Researcher: What are the target and the starting binder?

Modeller: The target is a zinc metalloproteinase nas-39-like protein from Leptopilina boulardi, perhaps only one domain of it: MFVNRLTQGFRYFEISSTLYFLFILILINKSNAQDNECDFGISLTTILSTESIRNTNYPNKNSGAEHCTWHVATDANARVNMTCNEFDVPSSLLCATQSLDVYTNPGAPIANLIPQIYCGTGSFSLMSVNSSLDIIYRSTLLGKPARFYCTVSVFVPNQ

The binder is a 65-residue minibinder, and this is the first parent: QEEELDPQVEKVIDQVEKQLKKLGESPADIAFQIQRLRQAIKNLNPEEALELARAFLQELREQSQ

Computed backbone of the complex, before any changes:
């Protein structure tokens, strides 16, 4: 059994060799999956009502394998507005090489979890269905230089 | 409907998967790209599906040079 605290770099010789081998495989597989991975949480409030979503090397372009996720949330009675005024992600068939995928209702059941998928150049904006967005930039090994700068902000419906 | 694809389309999808493996793509990225291709095909007739799958494969081959 693993102890959650300080379990990395195990020195437990009495731990079964199966557990040790699986831990080594996990570390090796993460290394081989490599690439730039990131996972950000953003909590918007009335005080911190706007944040940027941009490629990690902004203002420089990113290329090659990358997988970045932004989990954006706000108060339950508000929605998230997203505006991308700088968007330059190389086009590919079905946006399969590189894309910015936006889940406007990430709390939905799996059958209803359909992203809005973007590649190419231009601008766009969208609104969350509820109080959160999940935003994923995905680029494969063949990804060409890409750059984007988007803003997420709080929208409170008029009452 | 999409209960099953034309065998020729499935053969091209298998070639796409093999090409992605040859390019060194991760298993997760391979699965993602294949799923995106399958979703695009499922509402197409067999001729259109084959044309799209072949276009996808050709684009991958051009990227590898």
């Amino acid at each position: 059994m693993f102890v959650n605290r300080l379990t990395q770099g195990f020195r437990y010789f009495e731990i079964s060799s199966t557990l040790y081998f699986l831990f080594i495989l996990i570390l090796i597989n993460k290394s081989n999956a490599q690439d730039n991975e990131c996972d950000f949480g953003i909590s918007l409030t009335t005080i911190l009502s706007t944040e940027s979503i941009r490629n990690t090397n902004y203002p420089n372009k990113n290329s090659g394998a990358e997988h970045c996720t932004w989990h954006v949330a706000t108060d339950a009675n508000a929605r998230v507005n997203m505006t991308c005024n700088e968007f330059d992600v190389p086009s590919s068939l079905l946006c399969a090489t590189q894309s910015l995928d936006v889940y406007t209702n990430p709390g939905a059941p799996i059958a209803n979890l359909i992203p809005q998928i973007y590649c190419g150049t231009g601008s766009f904006s969208l609104m969350s269905v509820n109080s959160s967005l999940d935003i994923i930039y995905r680029s494969t090994l063949l990804g060409k230089p890409a750059r984007f700068y988007c803003t997420v902000s709080v929208f409170v419906p008029n009452q | 409907q999409e209960e099953e694809l034309d065998p020729q389309v499935e053969k091209v999808i298998d070639q796409v998967e093999k090409q992605l493996k040859k390019l060194g793509e991760s298993p997760a990225d391979i699965a993602f790209q294949i799923q995106r291709l399958r979703q695009a095909i499922k509402n197409l007739n067999p001729e259109e599906a084959l044309e799209l799958a072949r276009a996808f494969l050709q684009e991958l081959r051009e990227q590898s040079q």

Researcher: Where do they meet?

Modeller: On the target, the site centres on a loop from Ser92 to Thr97, flanked by strand residues Gln98, Ser99, Asp101, Ile117 and Arg138 and a second loop around Thr140 to Leu142. It offers greasy leucines beside charged and polar groups. Helices 2 and 3 of the binder do most of the touching. Poses and verdicts on binding alike come from a computer model's prediction, not from a measurement.

Researcher: Trial 1 puts glutamate in place of Arg36 and tyrosine in place of Phe56. What do the old residues do?

Modeller: Binder Arg36 forms a salt bridge with target Asp101, hydrogen-bonds to target Ser99 and the backbone of Cys95, and packs against Leu94, Ala96 and Ile117. Binder Phe56 packs on target Leu93, Leu94 and Ala96. The pair is predicted to weaken binding sharply, so the parent stays. The model finds no pose it trusts, so new contacts can't be read. Probably the glutamate's negative charge is repelled by Asp101.

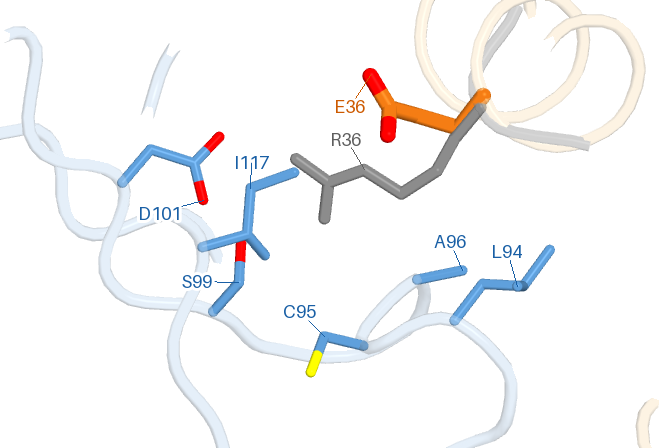
Glutamate in place of Arg36 near target Asp101, Ser99 and Cys95, with the old side chain gray, the new one orange and the target's residues blue. Dashes in these pictures mark polar contacts in a single prediction; the text goes by what most predictions agree on, which may be fewer bonds.

Researcher: Trial 2 keeps a positive charge, with lysine in place of Arg36, and sets aspartate in place of Phe56. The old contacts are the same?

Modeller: They are, since the parent is unchanged. Again the prediction is much weaker binding, and the parent stands. No reliable pose emerges. An aspartate among target leucines is a likely problem, though the two edits can't be separated.

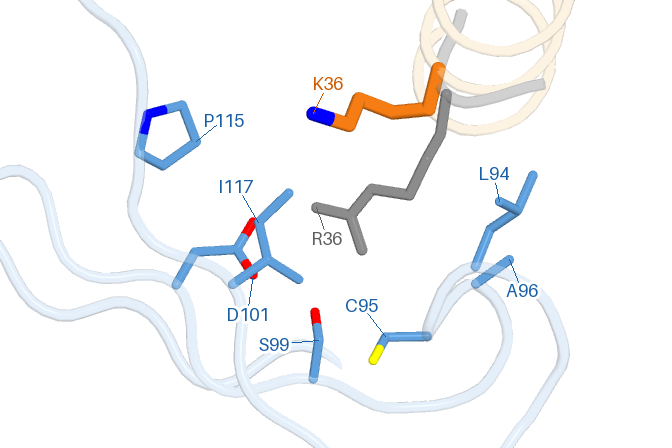
Lysine in place of Arg36, with target Leu94, Cys95, Ser99 and Asp101 drawn.

Researcher: Trial 3 makes four edits on helix 2 and the loop before it: aspartate in place of Glu25, glutamate in place of Asp29, leucine in place of Phe32 and glutamate in place of Arg36.

Modeller: Glu25 hydrogen-bonds to target Thr140 and packs on Thr140 and Leu141. Asp29 pairs with target Arg138, which Phe32 also packs against. Arg36 holds Asp101 as before. Together the edits are predicted to weaken binding severely, and the parent is kept. The placement is too uncertain to show what replaces those contacts. The charge reversal at 36 is a plausible cause, but not an isolated one.

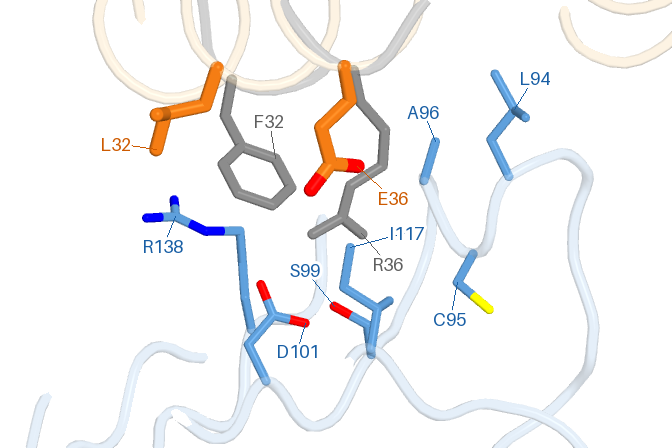
Glutamate in place of Arg36 and leucine in place of Phe32, with target Asp101 and Arg138 among the residues drawn.

Researcher: Trial 4 has glutamate in place of Leu37, arginine in place of Ala55 and phenylalanine in place of Glu59. What is there now?

Modeller: Leu37 packs on target Leu94, and Ala55 only grazes Leu93. Glu59 packs on Ser92 and Leu93 and hydrogen-bonds to Leu93's backbone. Binding is predicted to weaken greatly, so nothing carries forward. The complex can't be placed with confidence. Phenylalanine can't replace Glu59's side-chain hydrogen bond, and glutamate at 37 puts charge beside a leucine; either may contribute.

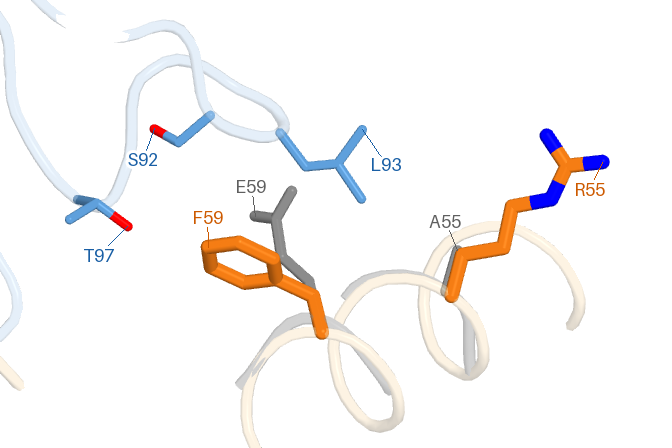
Phenylalanine in place of Glu59 and arginine in place of Ala55, near target Ser92, Leu93 and Thr97.

Researcher: Trial 5 puts alanine in place of Lys18, which has no steady target contact, and tryptophan in place of Phe32, which packs on target Arg138. Does the bigger ring help?

Modeller: This pair is predicted to strengthen binding, and it becomes the parent. Trp32 packs on target Ala96 and Thr140 as well as Arg138, while Ala18 still touches nothing. The larger aromatic surface probably accounts for the gain, though the edit at 18 came with it.

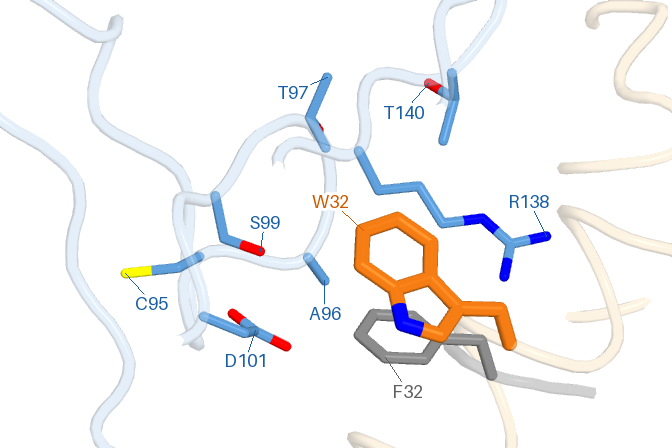
Tryptophan in place of Phe32, with target Ala96, Arg138 and Thr140 among the residues drawn.

Researcher: Trial 6 brings lysine in place of Gln33, lysine in place of Arg36, aspartate in place of Glu59 and leucine in place of Gln63.

Modeller: Gln33 packs on target Ala96 and Thr140, and Gln63 lightly touches Thr97 and Leu142. Arg36 and Glu59 keep the roles already described. A steep loss of binding is predicted, and the parent remains. With no dependable pose, the blame can't be assigned. Lysine keeps arginine's charge but has fewer ways to hydrogen-bond, which may matter at 36.

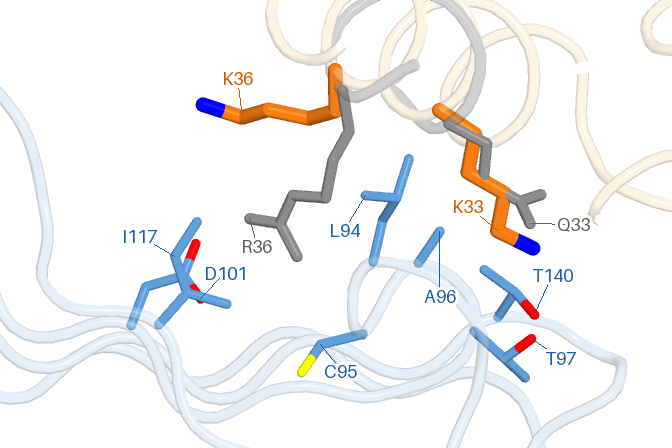
Lysine in place of Arg36 and of Gln33, with target Asp101, Ala96 and Thr140 among the residues drawn.

Researcher: Trial 7 is milder: serine in place of Ala28, aspartate in place of Asn45 and glutamine in place of Glu59. Ala28 only brushes target Arg138, and Asn45 touches nothing.

Modeller: And Glu59 still packs on target Ser92 and Leu93 and bonds to Leu93's backbone. The set is predicted to strengthen binding and becomes the parent. Residue 28 now makes a backbone hydrogen bond to Arg138, and Gln59 keeps all of Glu59's contacts. Some contacts from Glu25 and Asp29 disappear, so the contact changes are mixed and don't clearly explain the gain.

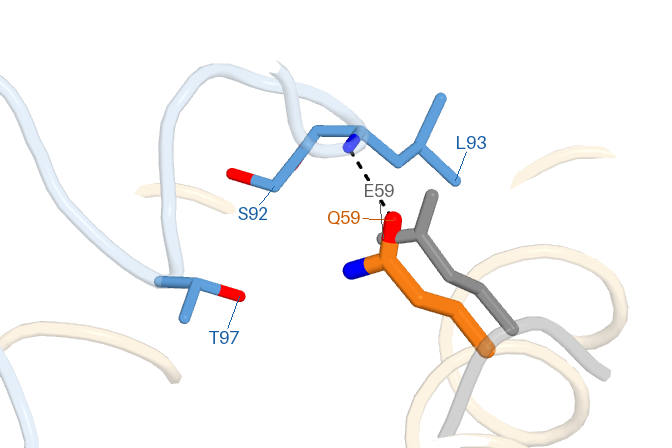
Glutamine in place of Glu59, near target Ser92, Leu93 and Thr97.

Researcher: Trial 8 has asparagine in place of Asp29, valine in place of Ala40, asparagine in place of Leu52 and isoleucine in place of Phe56.

Modeller: Asp29 has its salt bridge with target Arg138, Ala40 packs on Leu94, Leu52 packs on Leu93, and Phe56 covers Leu93, Leu94 and Ala96. The edits are predicted to weaken binding heavily, leaving the parent in place. The new arrangement can't be trusted. Asparagine has no charge to pair with Arg138, one likely cost among several.

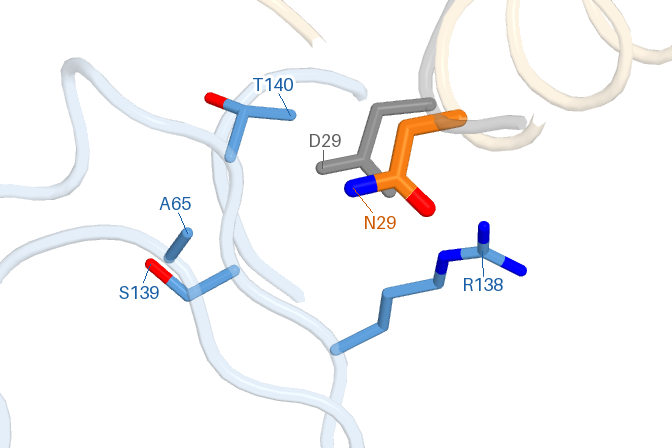
Asparagine in place of Asp29, with target Arg138, Ser139 and Thr140 among the residues drawn.

Researcher: Trial 9 puts tyrosine in place of Glu25, leucine in place of Ala40 and leucine in place of Phe56. All three old residues touch the target?

Modeller: Yes. Glu25 packs on target Leu141 and hydrogen-bonds to its backbone; Ala40 and Phe56 pack as before. Much weaker binding is predicted, and the parent holds. No convincing pose comes out. Leucine at 56 stays greasy but lacks an aromatic ring, which may be part of the loss.

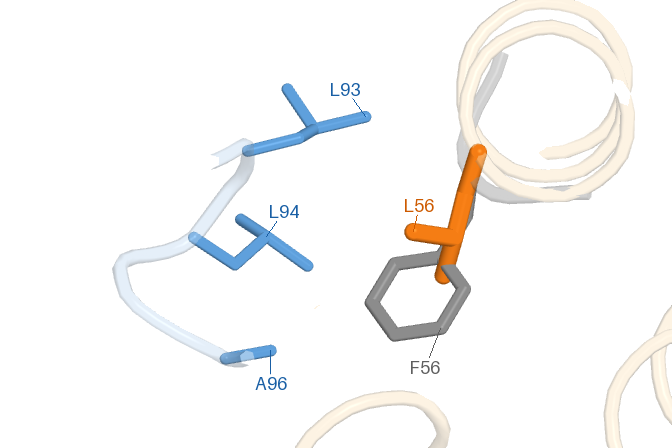
Leucine in place of Phe56, near target Leu93, Leu94 and Ala96.

Researcher: Trial 10 has alanine in place of Asp14, which has no steady contact, phenylalanine in place of Trp32 and arginine in place of Gln33.

Modeller: Trp32 packs on target Ala96, Arg138 and Thr140, and Gln33 on Ala96 and Thr140. The trio is predicted to weaken binding by a wide margin, so the parent stays. This time the pose is readable. Phe32 touches the same three residues, and Arg33 adds packing and a hydrogen bond to Thr97. Contacts from Leu23 and Glu25 vanish, but the contacts alone don't account for so large a drop. The smaller ring at 32 is one suspect.

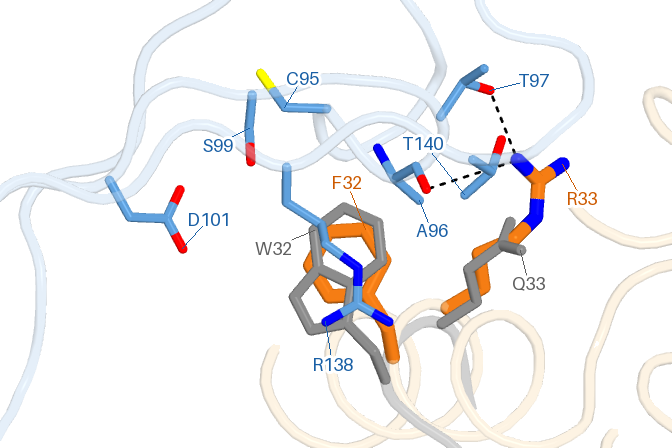
Phenylalanine in place of Trp32 and arginine in place of Gln33, with target Ala96, Thr97, Arg138 and Thr140 among the residues drawn.

Researcher: Trial 11 puts glycine in place of Ser28, proline in place of Arg36 and arginine in place of Gln59.

Modeller: Ser28 gives the backbone hydrogen bond to target Arg138, while Arg36 and Gln59 keep their usual contacts. Binding is predicted to weaken drastically, and the parent is unchanged. The model can't settle on a pose. Proline carries no charge for Asp101 and tends to disrupt helices, so it is a probable contributor.

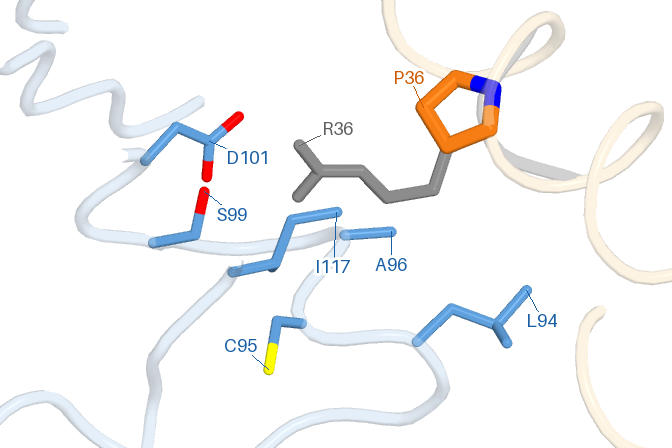
Proline in place of Arg36, with target Asp101, Ser99 and Cys95 among the residues drawn.

Researcher: Trial 12 stays greasy: methionine in place of Leu37, phenylalanine in place of Leu52.

Modeller: Leu37 packs on target Leu94 and Leu52 on Leu93. Even so, the pair is predicted to weaken binding strongly, and the parent survives. Its pose is unreliable. Since polarity hardly changes, the different sizes and shapes may fit poorly.

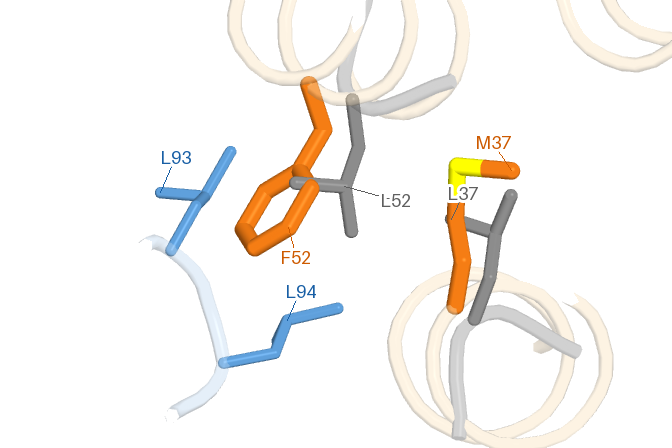
Phenylalanine in place of Leu52 and methionine in place of Leu37, near target Leu93 and Leu94.

Researcher: Trial 13 has methionine in place of Phe56, which packs on target Leu93, Leu94 and Ala96, and aspartate in place of Gln59, which packs on Ser92 and Leu93 and bonds to Leu93's backbone.

Modeller: Far weaker binding is predicted; the parent stays. Here the new contacts are visible: Met56 only skims its three neighbours, and Asp59 keeps the hydrogen bond but no longer packs on Ser92. Losing the aromatic ring likely costs packing, and the shorter acid reaches less.

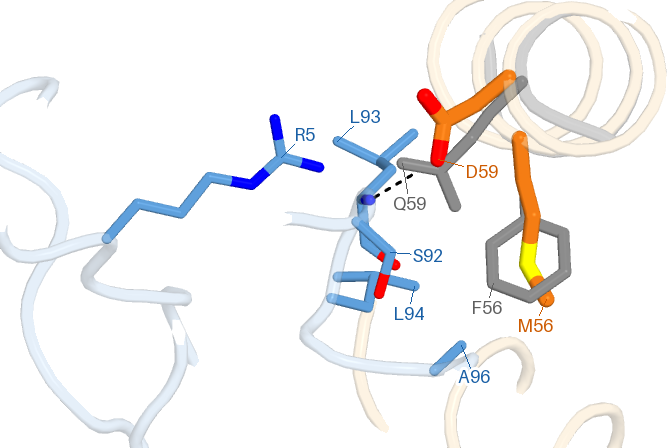
Methionine in place of Phe56 and aspartate in place of Gln59, with target Ser92, Leu93, Leu94 and Ala96 among the residues drawn.

Researcher: Trial 14 puts glutamine in place of Trp32 and isoleucine in place of Gln59, both with the contacts you've described?

Modeller: Yes, unchanged in this parent. The edits are predicted to weaken binding badly and aren't kept. No firm pose is available. Glutamine lacks the aromatic surface at 32, and isoleucine can't make the side-chain hydrogen bond at 59, so both probably hurt.

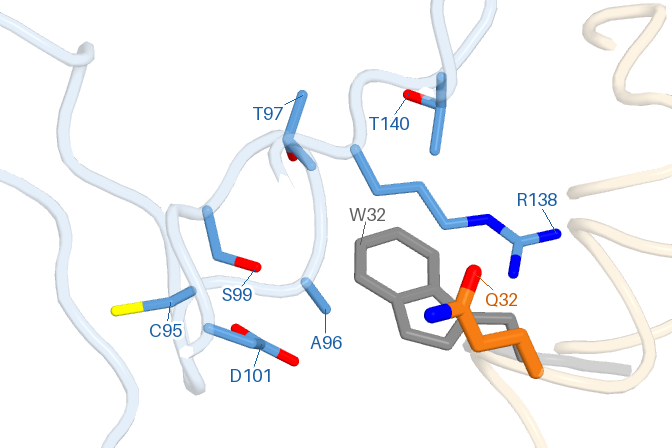
Glutamine in place of Trp32, with target Ala96, Arg138 and Thr140 among the residues drawn.

Researcher: Trial 15 has valine in place of Arg36, isoleucine in place of Leu52, methionine in place of Phe56 and valine in place of Gln63.

Modeller: Gln63 now hydrogen-bonds to target Thr97 and packs on Leu142; the other three keep their known contacts. A very large weakening is predicted, and the parent persists. The pose is too doubtful to interpret. Valine leaves Asp101 without a charged partner, a likely share of the loss.

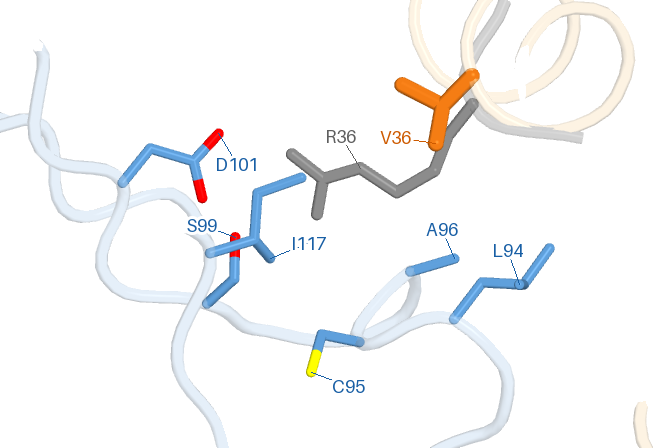
Valine in place of Arg36, with target Asp101, Ser99 and Ile117 among the residues drawn.

Researcher: Trial 16 puts aspartate in place of Glu2, isoleucine in place of Val16, arginine in place of Gln33 and glutamate in place of Gln59. Residues 2 and 16 have no steady contact.

Modeller: Gln33 packs on target Ala96 and Thr140, and Gln59 holds Ser92 and Leu93. The combination is predicted to strengthen binding and becomes the parent. Arg33 now hydrogen-bonds to Thr97, Thr140 and Ala96's backbone, and Glu59 matches Gln59's contacts. Ser28 also gains a side-chain hydrogen bond to Arg138, though Leu23, Glu25 and Gln63 lose some contacts. Arginine's longer, polar side chain plausibly helps, but the edits came together.

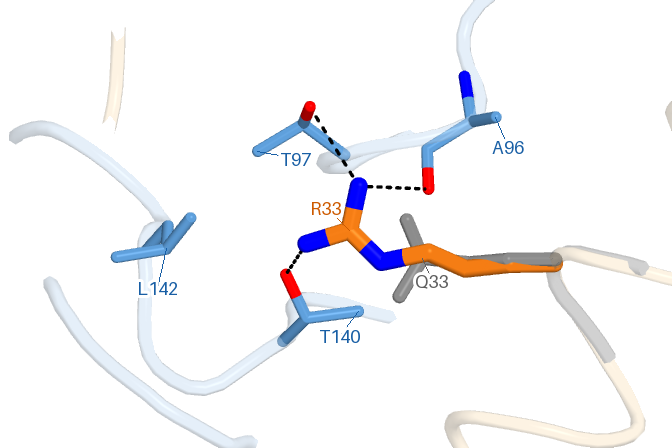
Arginine in place of Gln33, near target Ala96, Thr97, Thr140 and Leu142.

Researcher: Trial 17 has glutamate in place of Leu23, glutamate in place of Ser28 and tyrosine in place of Arg36.

Modeller: Leu23 barely meets target Leu141 and Leu142, Ser28 bonds twice to Arg138, and Arg36 still pairs with Asp101. The set is predicted to weaken binding profoundly, so the parent stays. No pose is dependable. Tyrosine can't supply arginine's positive charge, which probably matters.

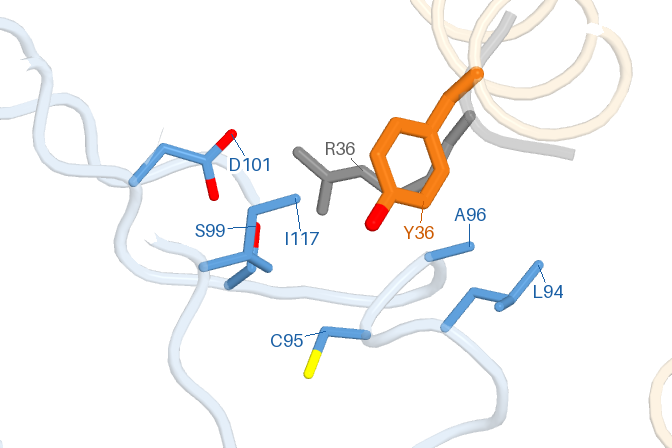
Tyrosine in place of Arg36, with target Asp101, Ser99 and Leu94 among the residues drawn.

Researcher: Trial 18 puts aspartate in place of Glu25, lysine in place of Arg36, lysine in place of Phe56 and alanine in place of Glu59.

Modeller: Glu25 packs on target Leu141; the other three keep their established contacts. Binding is predicted to weaken enormously, and the parent is retained. The model offers no credible pose. Lysine at 56 would put a charge among leucines, and alanine at 59 has no side-chain hydrogen bond to offer.

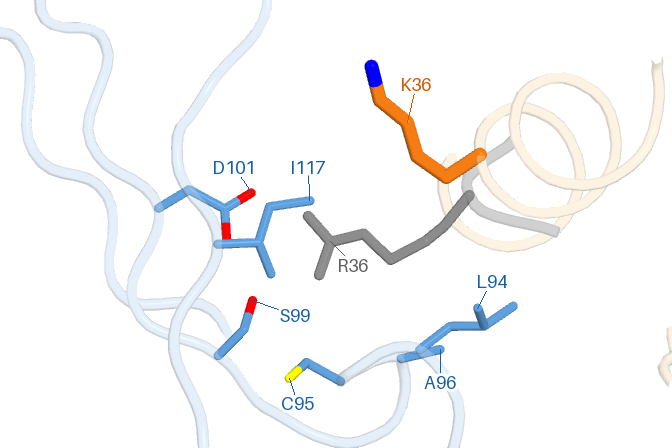
Lysine in place of Arg36, with target Asp101, Ser99 and Cys95 among the residues drawn.

Researcher: So which design finishes best?

Modeller: The parent from trial 16, predicted to bind far more strongly than the start: QDEELDPQVEKVIDQIEAQLKKLGESPSDIAWRIQRLRQAIKNLDPEEALELARAFLQELREQSQ

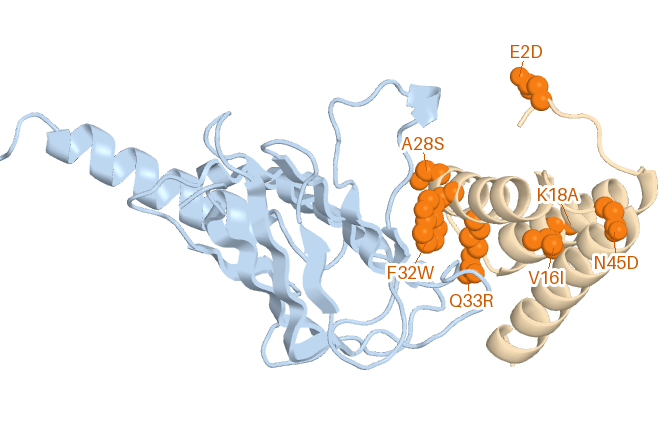
The whole final complex, target pale blue and binder pale orange, with side chains that differ from the start as orange spheres.

Researcher: What does this target want from a binder?

Modeller: The predictions favor arginine at binder position 36, facing target Asp101, Ser99 and the Cys95 backbone. Every replacement there, even lysine, falls in a set predicted to do much worse, though never alone. Phenylalanine at 56 looks similar: polar, charged, aliphatic and tyrosine replacements all sit in losing sets, so an aromatic ring without added polarity seems the safest choice against Leu93, Leu94 and Ala96.

Researcher: And around them?

Modeller: At 32, a broad aromatic is favored, tryptophan above all, against Ala96, Arg138 and Thr140. At 33, arginine appears in one winning set and one losing set, so its support is real but conditional. At 59, glutamate or glutamine keeps the bond to Leu93's backbone; aspartate, alanine, arginine and greasy residues appear only in losing sets. Keep Asp29 as the charged partner for Arg138, a small serine at 28, and the small or greasy residues Leu37, Ala40 and Leu52 beside the target's leucines.

Researcher: What should be avoided?

Modeller: Negative charge facing Asp101, charge among the leucines, and several contact residues changed at once. That last habit also hides which edit did the harm, so these position-by-position lessons remain inferences.